The target was a GYD domain-containing protein from the unclassified candidate division Zixibacteria, or possibly one domain of it.

Target sequence: MPKFVVMAKGTMEIKKNIKELKQKFIDLSNLFKAKEARVINAYAVMGYYDYLFITEASNLETAFELSAMIGAMGSFECETWPIMPLEELYDLI

Starting nanobody (VHH), numbered sequentially along the chain: QVQLVESGGGLVQPGGSLRLSCAASGFTFGLPAMNWYRQVPGQGLEWVTSILISGSAAYADSVKGRFTVSRDNPKSTVSLQMNSLKPEDTGVYYCMAVESYYSTIQHWGQGTQVTVSS

Folding the sequences together gives this model.
């Protein structure tokens, strides 16, 4: 299944309230599940971005829809990048 | 000015149905992606469903299969059909839109009360 990394910057409100943040991660996981996708791993990031999610979705169109829906939920500004394990890349080049 | 107005809340017995509506006005380029959230007593604000301009929708696990969101873009309205209602669905339901998926500027309705009780 194609994998995508979502680099997220949270709003100031979400970053100030750990309980609300936990609920937003639950909401995010439910969103991905609703599109037959999933969040594989989630990480806090110590840089310009605040969070990183390793995800999978069935195709590029679904990944675009998920990116739009994450933005529409109003708690995160995101960039979504397609990713591939290096071992798989070795098989293509 | 952007306005969102919810309607259709009320009291219903468990297993019953309600249809919520969200009427939008003041958006320059038509109604963007829309969300339904709910405030359940004793809990925070919970995401329920989102619908894109295209009509593509996603649902929280707790409502999937029971709730259906739809939109009428020419009329700038979004509806939430709620079937098989349970007492845990009780809460204030809000529609919300951001100005675009690039933005975190949120517009909220006033909310409509849904009560599921014998």
């Amino acid at each position: 299944m194609p994998k995508f990394v979502v680099m997220a910057k949270g709003t100031m409100e979400i970053k100030k309230n750990i309980k609300e943040l936990k609920q937003k991660f639950i909401d995010l996981s439910n969103l991905f599940k609703a599109k037959e996708a999933r969040v594989i791993n989630a990480y806090a990031v110590m840089g310009y971005y605040d969070y990183l999610f390793i995800t999978e979705a069935s195709n590029l169109e679904t990944a675009f829809e998920l990116s739009a829906m994450i933005g529409a939920m109003g708690s995160f500004e995101c960039e979504t990048w397609p990713i591939m394990p290096l071992e798989e890349l070795y098989d293509l080049i | 000015q952007v306005q969102l107005v919810e309607s259709g809340g009320g009291l219903v017995q468990p297993g019953g149905s309600l249809r919520l509506s969200c009427a939008a006005s003041g958006f320059t380029f038509g109604l963007p992606a829309m969300n339904w959230y709910r405030q359940v007593p004793g809990q925070g604000l919970e995401w329920v469903t989102s619908i894109l301009i295209s009509g593509s929708a996603a649902y929280a696990d707790s409502v999937k299969g029971r709730f259906t969101v739809s939109r009428d873009n020419p009329k700038s309205t979004v509806s939430l059909q709620m079937n098989s209602l349970k007492p845990e669905d009780t809460g204030v339901y809000y529609c919300m839109a951001v100005e675009s998926y690039y933005s975190t500027i949120q517009h909220w309705g006033q909310g409509t009360q849904v009560t599921v009780s014998s």

All structures and binding effects described here were computed, not measured.

The first trial made Asn35→Leu/Ala58→Lys in the nanobody. Asn35, in CDR1, had hydrogen-bonded to the backbone of target Ala72, and Ala58, in CDR2, had rested against target Met69. For this pair, predicted binding was lower, and no reliable pose emerged. Leucine cannot make that hydrogen bond and lysine brings a long, charged chain toward a methionine, so either could have been responsible.

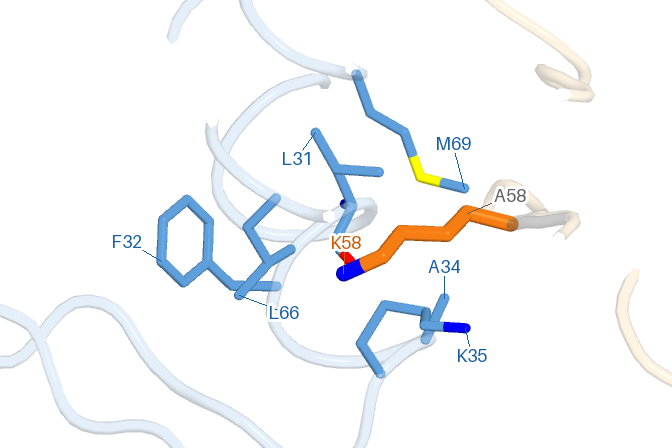
Ala58→Lys laid onto the earlier pose near target Leu31, Lys35 and Met69, with the old side chain gray, the new one orange and target residues blue. Dashes in these pictures mark polar contacts in a single prediction; some don't hold up in repeat predictions, and the text doesn't count them.

Trial 2 made Gln106→Asn in CDR3, where the glutamine had hydrogen-bonded to the backbone of target Gly74. This binder was a comparable predicted hit to the parent sequence, the best design so far, which stayed in place. The shorter amide kept that bond and added one to target Glu13. Elsewhere, the backbone of binder Ala57 bonded to target Lys35 while binder Leu52 lost touch with target Glu65, so gains and losses may have balanced.

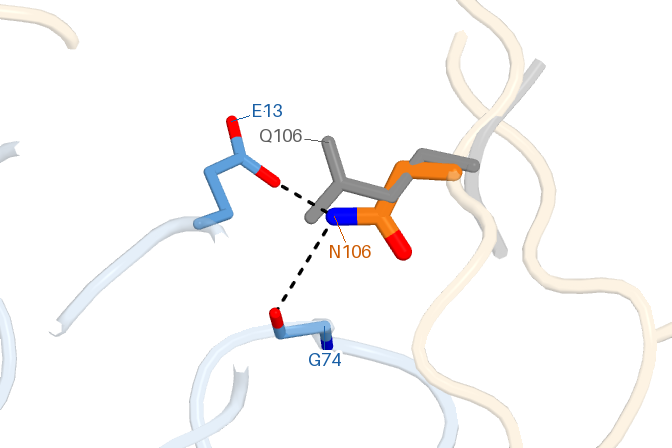
Gln106→Asn with target Glu13 and Gly74.

Trial 3 made Leu52→Ile in CDR2. The leucine had lain against Glu65, Ala68 and Met69 on a target helix. The model said the replacement weakened the interface, and it could not place the binder confidently. The two residues are equally large and similarly hydrophobic, which suggested that shape mattered: isoleucine branches closer to the backbone.

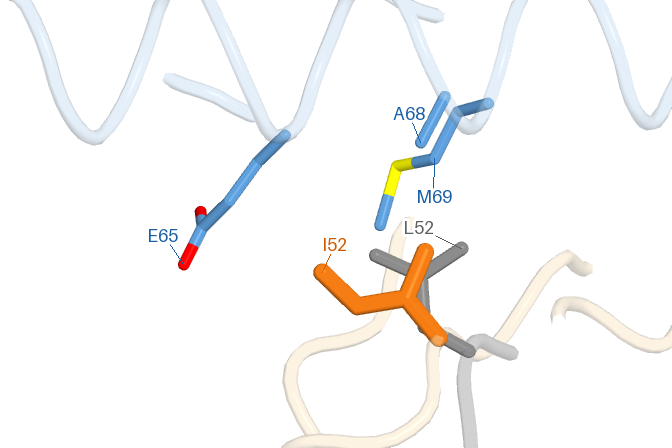
Leu52→Ile with target Glu65, Ala68 and Met69.

Trial 4 combined Asn35→Ser/Tyr101→Arg, changing the hydrogen-bond partner of target Ala72 and a CDR3 ring that had covered target Ala68. Predicted binding was lower, with no dependable pose. Serine may have been too short to reach the backbone, or arginine ill suited to a small nonpolar patch.

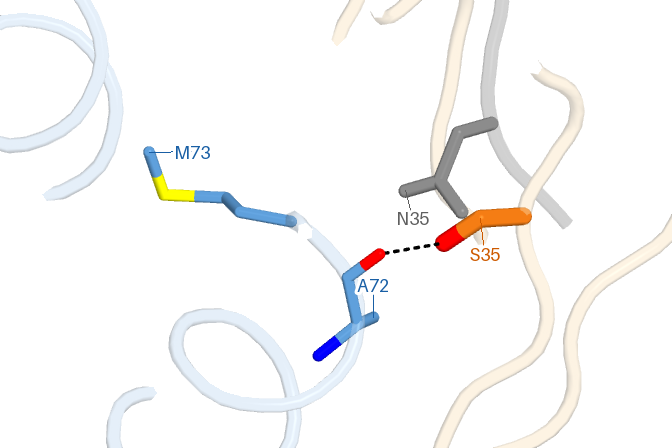
Asn35→Ser with target Ala72 and Met73.

Trial 5 made Leu52→Asn/Tyr102→Arg. Leu52 had touched target Glu65, Ala68 and Met69, while Tyr102 in CDR3 had no lasting target contact. This binder was a weaker predicted hit than the parent sequence, and its pose was uncertain. A polar amide was plausibly a poor substitute for leucine's nonpolar packing, although the arginine could also have contributed.

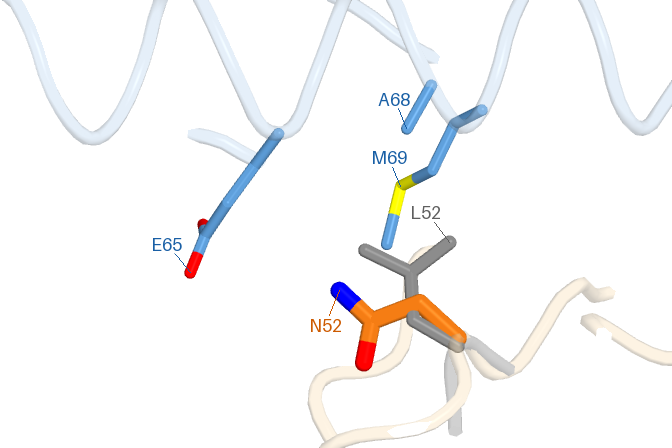
Leu52→Asn laid onto the earlier pose beside target Glu65, Ala68 and Met69.

Trial 6 tested Asn35→Trp alone, replacing the amide bonded to the backbone of target Ala72. In the model, this weakened the interface and left no trustworthy pose. The indole was probably too bulky for a position so close to the target helix.

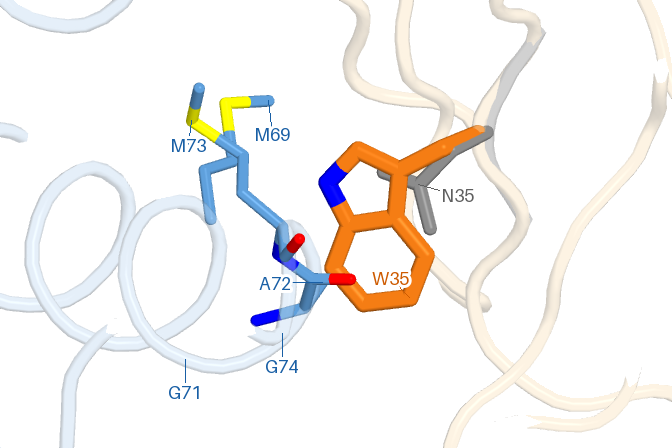
Asn35→Trp laid onto the earlier pose near target Met69, Ala72 and Met73.

Trial 7 paired Leu52→Ile/Thr104→Ile. Leu52 had packed along the helix carrying target Met69, and Thr104 in CDR3 had met target Thr11 and Glu77. Predicted binding was lower, and the pose was unresolved. Ile52 had already been unfavorable alone, so the trial showed only that Ile104 did not rescue it.

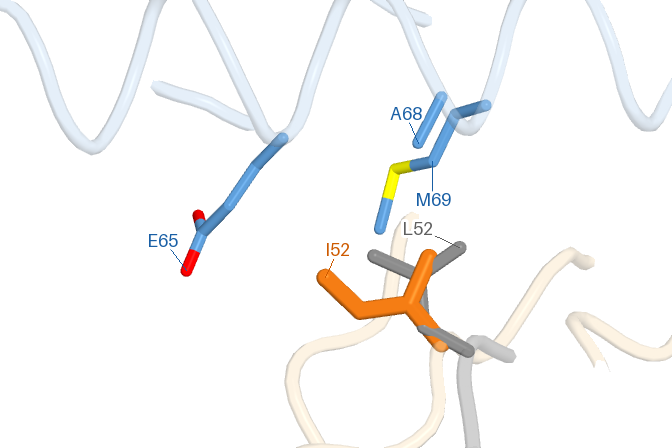
Leu52→Ile with target Glu65, Ala68 and Met69.

Trial 8 made Ser50→His/Ser56→Ala in CDR2. Ser50 had only grazed target Met69 and Met73, whereas Ser56 had hydrogen-bonded to target Lys35 and Glu65. The binder was a weaker predicted hit, without a convincing pose. Losing the hydroxyl at 56 or crowding the methionines with a ring at 50 could each explain this.

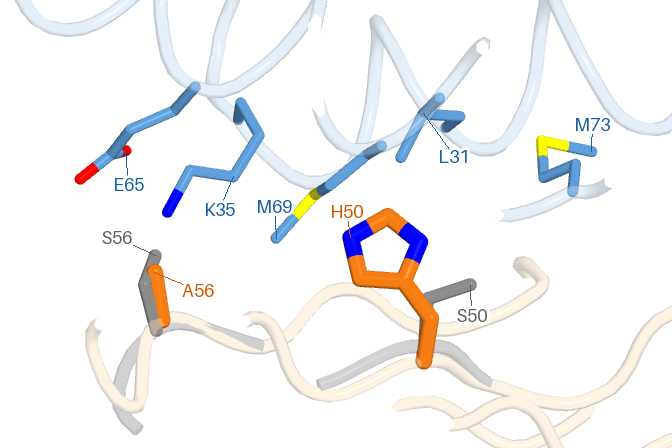
Ser50→His/Ser56→Ala laid onto the earlier pose near target Lys35, Glu65, Met69 and Met73.

Trial 9 made Asn35→His/Val98→Thr. Both old residues had met target Ala72, Asn35 by a backbone hydrogen bond and Val98, in CDR3, by packing. The model left the interface about as strong as before, and the parent sequence was kept. Both new side chains bonded to the Ala72 backbone and packed against that residue, and His35 also reached target Met73. The extra contacts brought no net predicted gain.

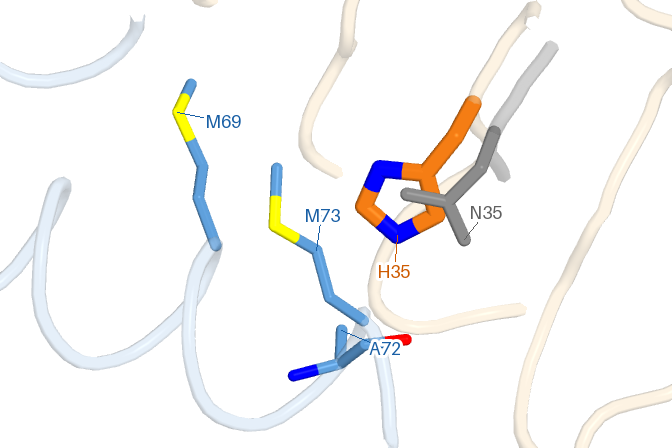
Asn35→His with target Met69, Ala72 and Met73.

Trial 10 tested Val98→Thr alone, at the valine that had leaned on target Ala72. Predicted binding was higher, and this variant became the parent sequence. Thr98 only brushed target Gly71, Ala72 and Gly74, so the contacts did not explain the gain. Threonine keeps valine's shape while adding a hydroxyl, which may suit the exposed backbone at a helix end. In hindsight, His35 seemed to have offset this benefit in trial 9.

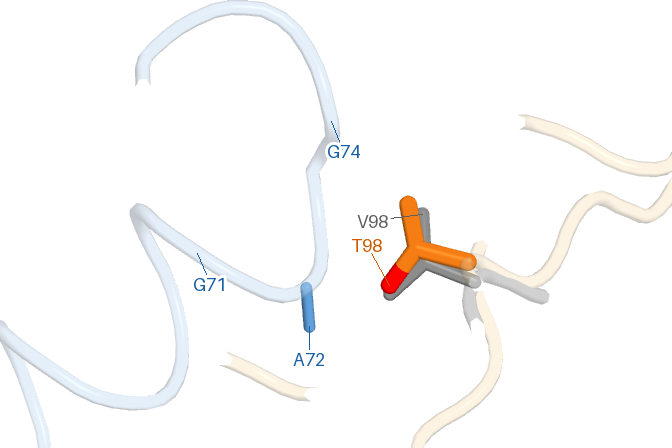
Val98→Thr with target Gly71, Ala72 and Gly74.

Trial 11 made Thr98→Asn/Thr104→Trp. Thr98 had lightly touched the target around Ala72, and Thr104 had packed against target Thr11 and Glu77. This binder was a much weaker predicted hit and could not be placed reliably. Tryptophan may have overfilled the space at 104, or asparagine may have lacked the compact branched shape that valine and threonine shared at 98.

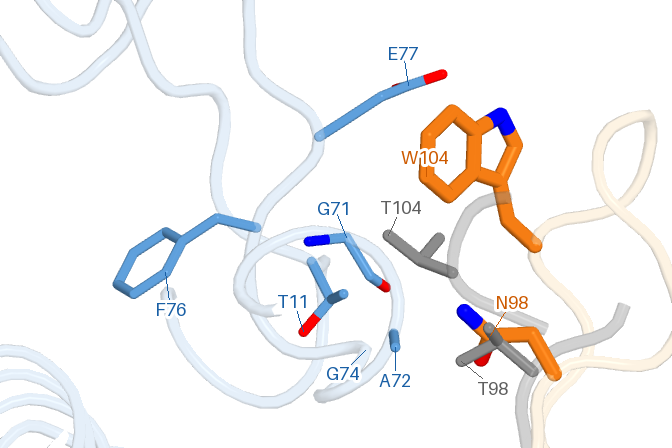
Thr98→Asn/Thr104→Trp laid onto the earlier pose near target Thr11, Ala72, Gly74 and Glu77.

Trial 12 tried Asn35→Met, again at the partner of the target Ala72 backbone. Modelled interface strength held steady, and Asn35 was retained. Methionine traded the hydrogen bond for packing on target Ala72 and Met73. Binder Gln106 gained a bond to the Met73 backbone, but binder Tyr37 and Trp47 lost their Met73 contacts, and Thr104 left target Glu77. The bond from position 35 thus appeared dispensable when a flexible side chain packed there instead.

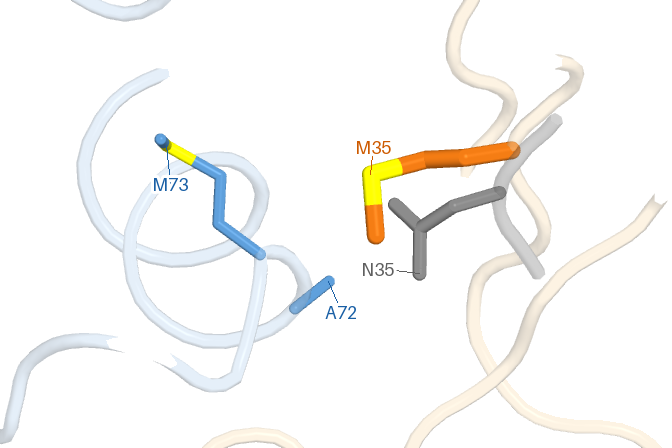
Asn35→Met with target Ala72 and Met73.

Trial 13 made Leu52→Arg, replacing the leucine that had rested on target Glu65, Ala68 and Met69. Predicted binding was far lower, with no credible pose. Although Glu65 offered a possible salt bridge, the site seemed to need leucine's particular nonpolar fit more than an opposite charge.

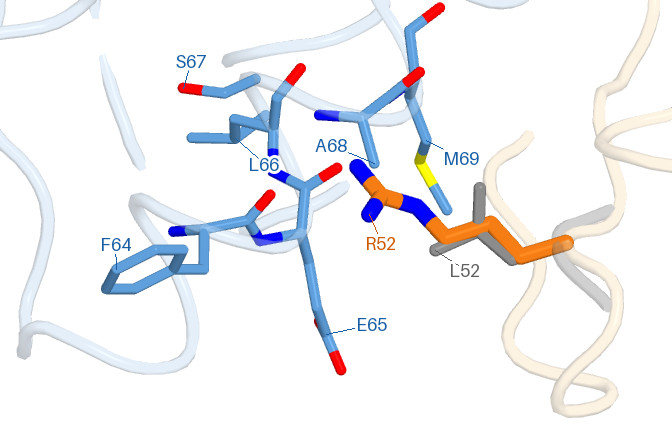
Leu52→Arg laid onto the earlier pose near target Glu65, Ala68 and Met69.

Trial 14 combined Asn35→Asp/Ser50→Trp. Asn35 had bonded to the target Ala72 backbone, and Ser50 had skimmed target Met69 and Met73. The binder was a much weaker predicted hit, and its placement was uncertain. Aspartate cannot donate a hydrogen bond to a backbone carbonyl and would bring charge into a nonpolar area, while tryptophan may have collided with the helix. Their effects were not separated.

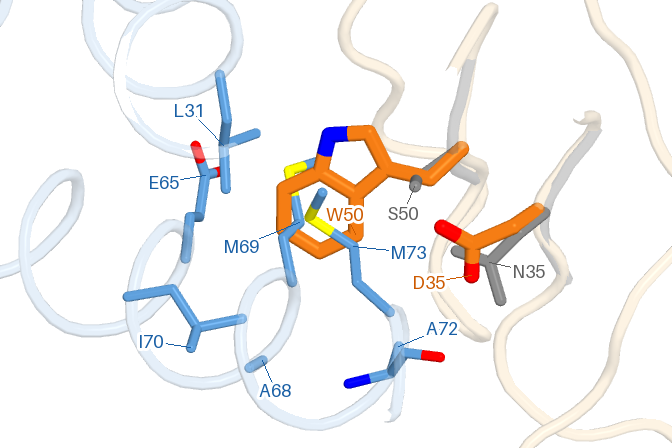
Asn35→Asp/Ser50→Trp laid onto the earlier pose near target Met69, Ala72 and Met73.

Trial 15 made Ser50→Val/Tyr59→Phe in CDR2. Ser50 had made marginal contact with target Met69 and Met73, and Tyr59 with target Asn30 and Ala34. The model said the pair strengthened the interface, and both were carried forward. Val50 packed against Met69 and Phe59 remained peripheral, while binder Leu52 lost target Glu65 and Ser56 lost target Lys35. A small hydrophobic group filling space beside the methionine was a plausible reason, but neither replacement was tested alone.

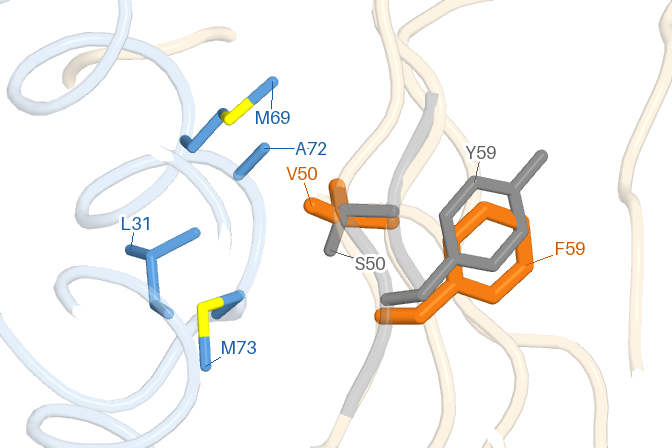
Ser50→Val/Tyr59→Phe with target Leu31, Met69, Ala72 and Met73.

Trial 16 made Tyr101→Ile/Gln106→Arg. Tyr101 had sat on target Ala68, and Gln106 had bonded to the target Gly74 backbone. Predicted binding was lower. Ile101 still touched Ala68, and Arg106 formed a salt bridge with target Glu13 and packed on Gly74, but the backbone bond was gone. The two CDR2 contacts lost in trial 15 returned, while binder Thr104 lost contact with target Gly74 and Phe76. The salt bridge apparently did not repay the lost bond, the lost packing or the missing aromatic ring.

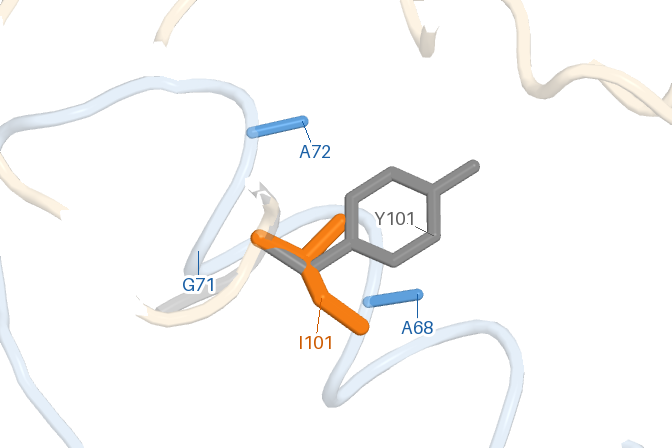
Tyr101→Ile with target Ala68, Gly71 and Ala72.

Trial 17 made Ala57→Gln/Gln106→Asn. Ala57 in CDR2 had scarcely reached target Lys35 and Met69, and Gln106 had bonded to the target Gly74 backbone. This binder was a stronger predicted hit and became the parent sequence. The Gln57 backbone bonded to Lys35, while Asn106 bonded to target Glu13 and both bonded to and packed on Gly74. Binder Trp47, Ala60 and Thr98 gained contacts with target Asp27, Asn30 and Ala72, respectively, though Leu52 left target Ala68 and Thr104 left target Phe76. The broader polar network may have helped, but Asn106 alone had been neutral in an earlier background, so credit stayed with the pair.

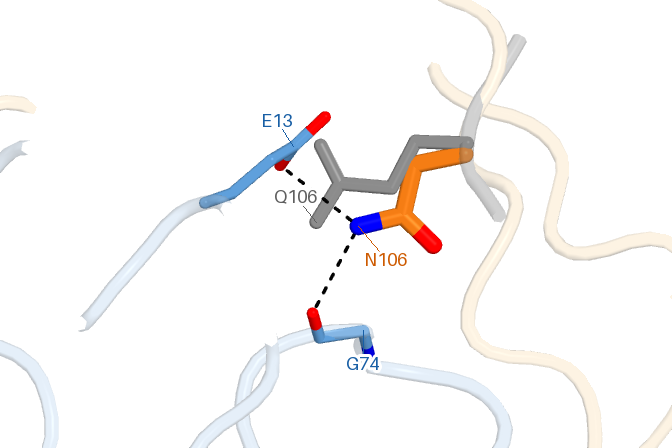
Gln106→Asn with target Glu13 and Gly74.

Trial 18 made Phe59→Asn/Ser100→Gly. Phe59 had been at the fringe of target Asn30 and Ala34, and Ser100 in CDR3 had no persistent contact. The modelled interface was about as strong as before, and neither replacement was kept. Both positions stayed peripheral, which probably explained the tolerance, although binder Asn106 lost its packing on target Gly74.

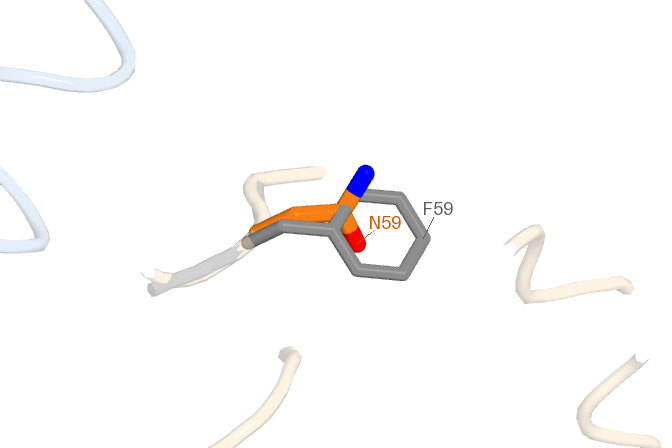
Phe59→Asn, with no target residue near enough to be drawn.

Trial 19 isolated Phe59→Asn, at the ring that had only brushed target Asn30 and Ala34. Predicted binding was steady, and the parent sequence remained. Asn59 was just as marginal, while binder Gln57, Tyr101 and Asn106 each lost a contact, with target Lys35, Ala72 and Gly74, respectively. The aromatic ring at 59 therefore seemed to contribute little.

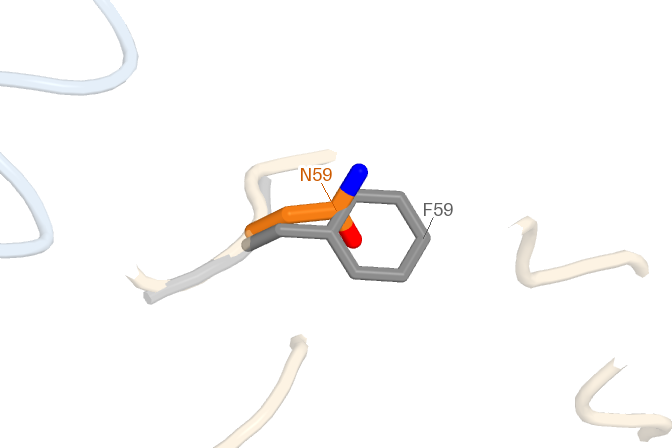
Phe59→Asn, shown without target residues because none lay close enough.

The best design came from trial 17 and carried Ser50→Val/Ala57→Gln/Tyr59→Phe/Val98→Thr/Gln106→Asn. Its predicted binding was far better than that of the starting nanobody, although its modelled interface was only moderately confident.

Final sequence: QVQLVESGGGLVQPGGSLRLSCAASGFTFGLPAMNWYRQVPGQGLEWVTVILISGSQAFADSVKGRFTVSRDNPKSTVSLQMNSLKPEDTGVYYCMATESYYSTINHWGQGTQVTVSS

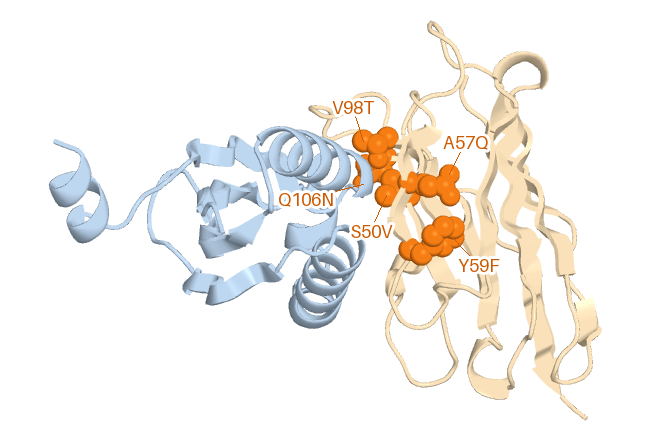
The whole final complex, with the target pale blue, the binder pale orange and side chains that differ from the start as orange spheres.

Overall, the predictions favored closely fitting, modest side chains along the target helix from Glu65 to Met73. Binder Val50, Leu52 and Ala58 gathered around target Met69, and leucine at 52 was preferred even to its isomer. At the helix end and following loop, the favored residues were uncharged hydrogen-bonders that could reach the target backbone: Asn35 and Thr98 to Ala72, Tyr37 to Met73, and Asn106 to Gly74. Methionine was an even trade at 35. Binder Tyr101 covered target Ala68 and Ala72, and Thr104 rested on target Thr11.

The nanobody framework also carried much of the modelled interface, though these positions were never varied. Trp47 lay across target Asp27, Asn30, Leu31 and Met73, and Asp61 formed a salt bridge with target Lys33. Around the edge, binder Ser56 bonded to target Glu65, the Gln57 backbone to target Lys35, and Asn106 and Trp108 to target Glu13. Binder positions 59 and 100 appeared tolerant.

The predictions argued against tryptophan at binder position 35 and isoleucine or arginine at 52. On the weaker evidence of paired replacements, they also disfavored large rings at 50 and 104 and new charges at 35, 58, 101 and 106. Shape and backbone hydrogen bonding appeared to serve this target better than added bulk or charge.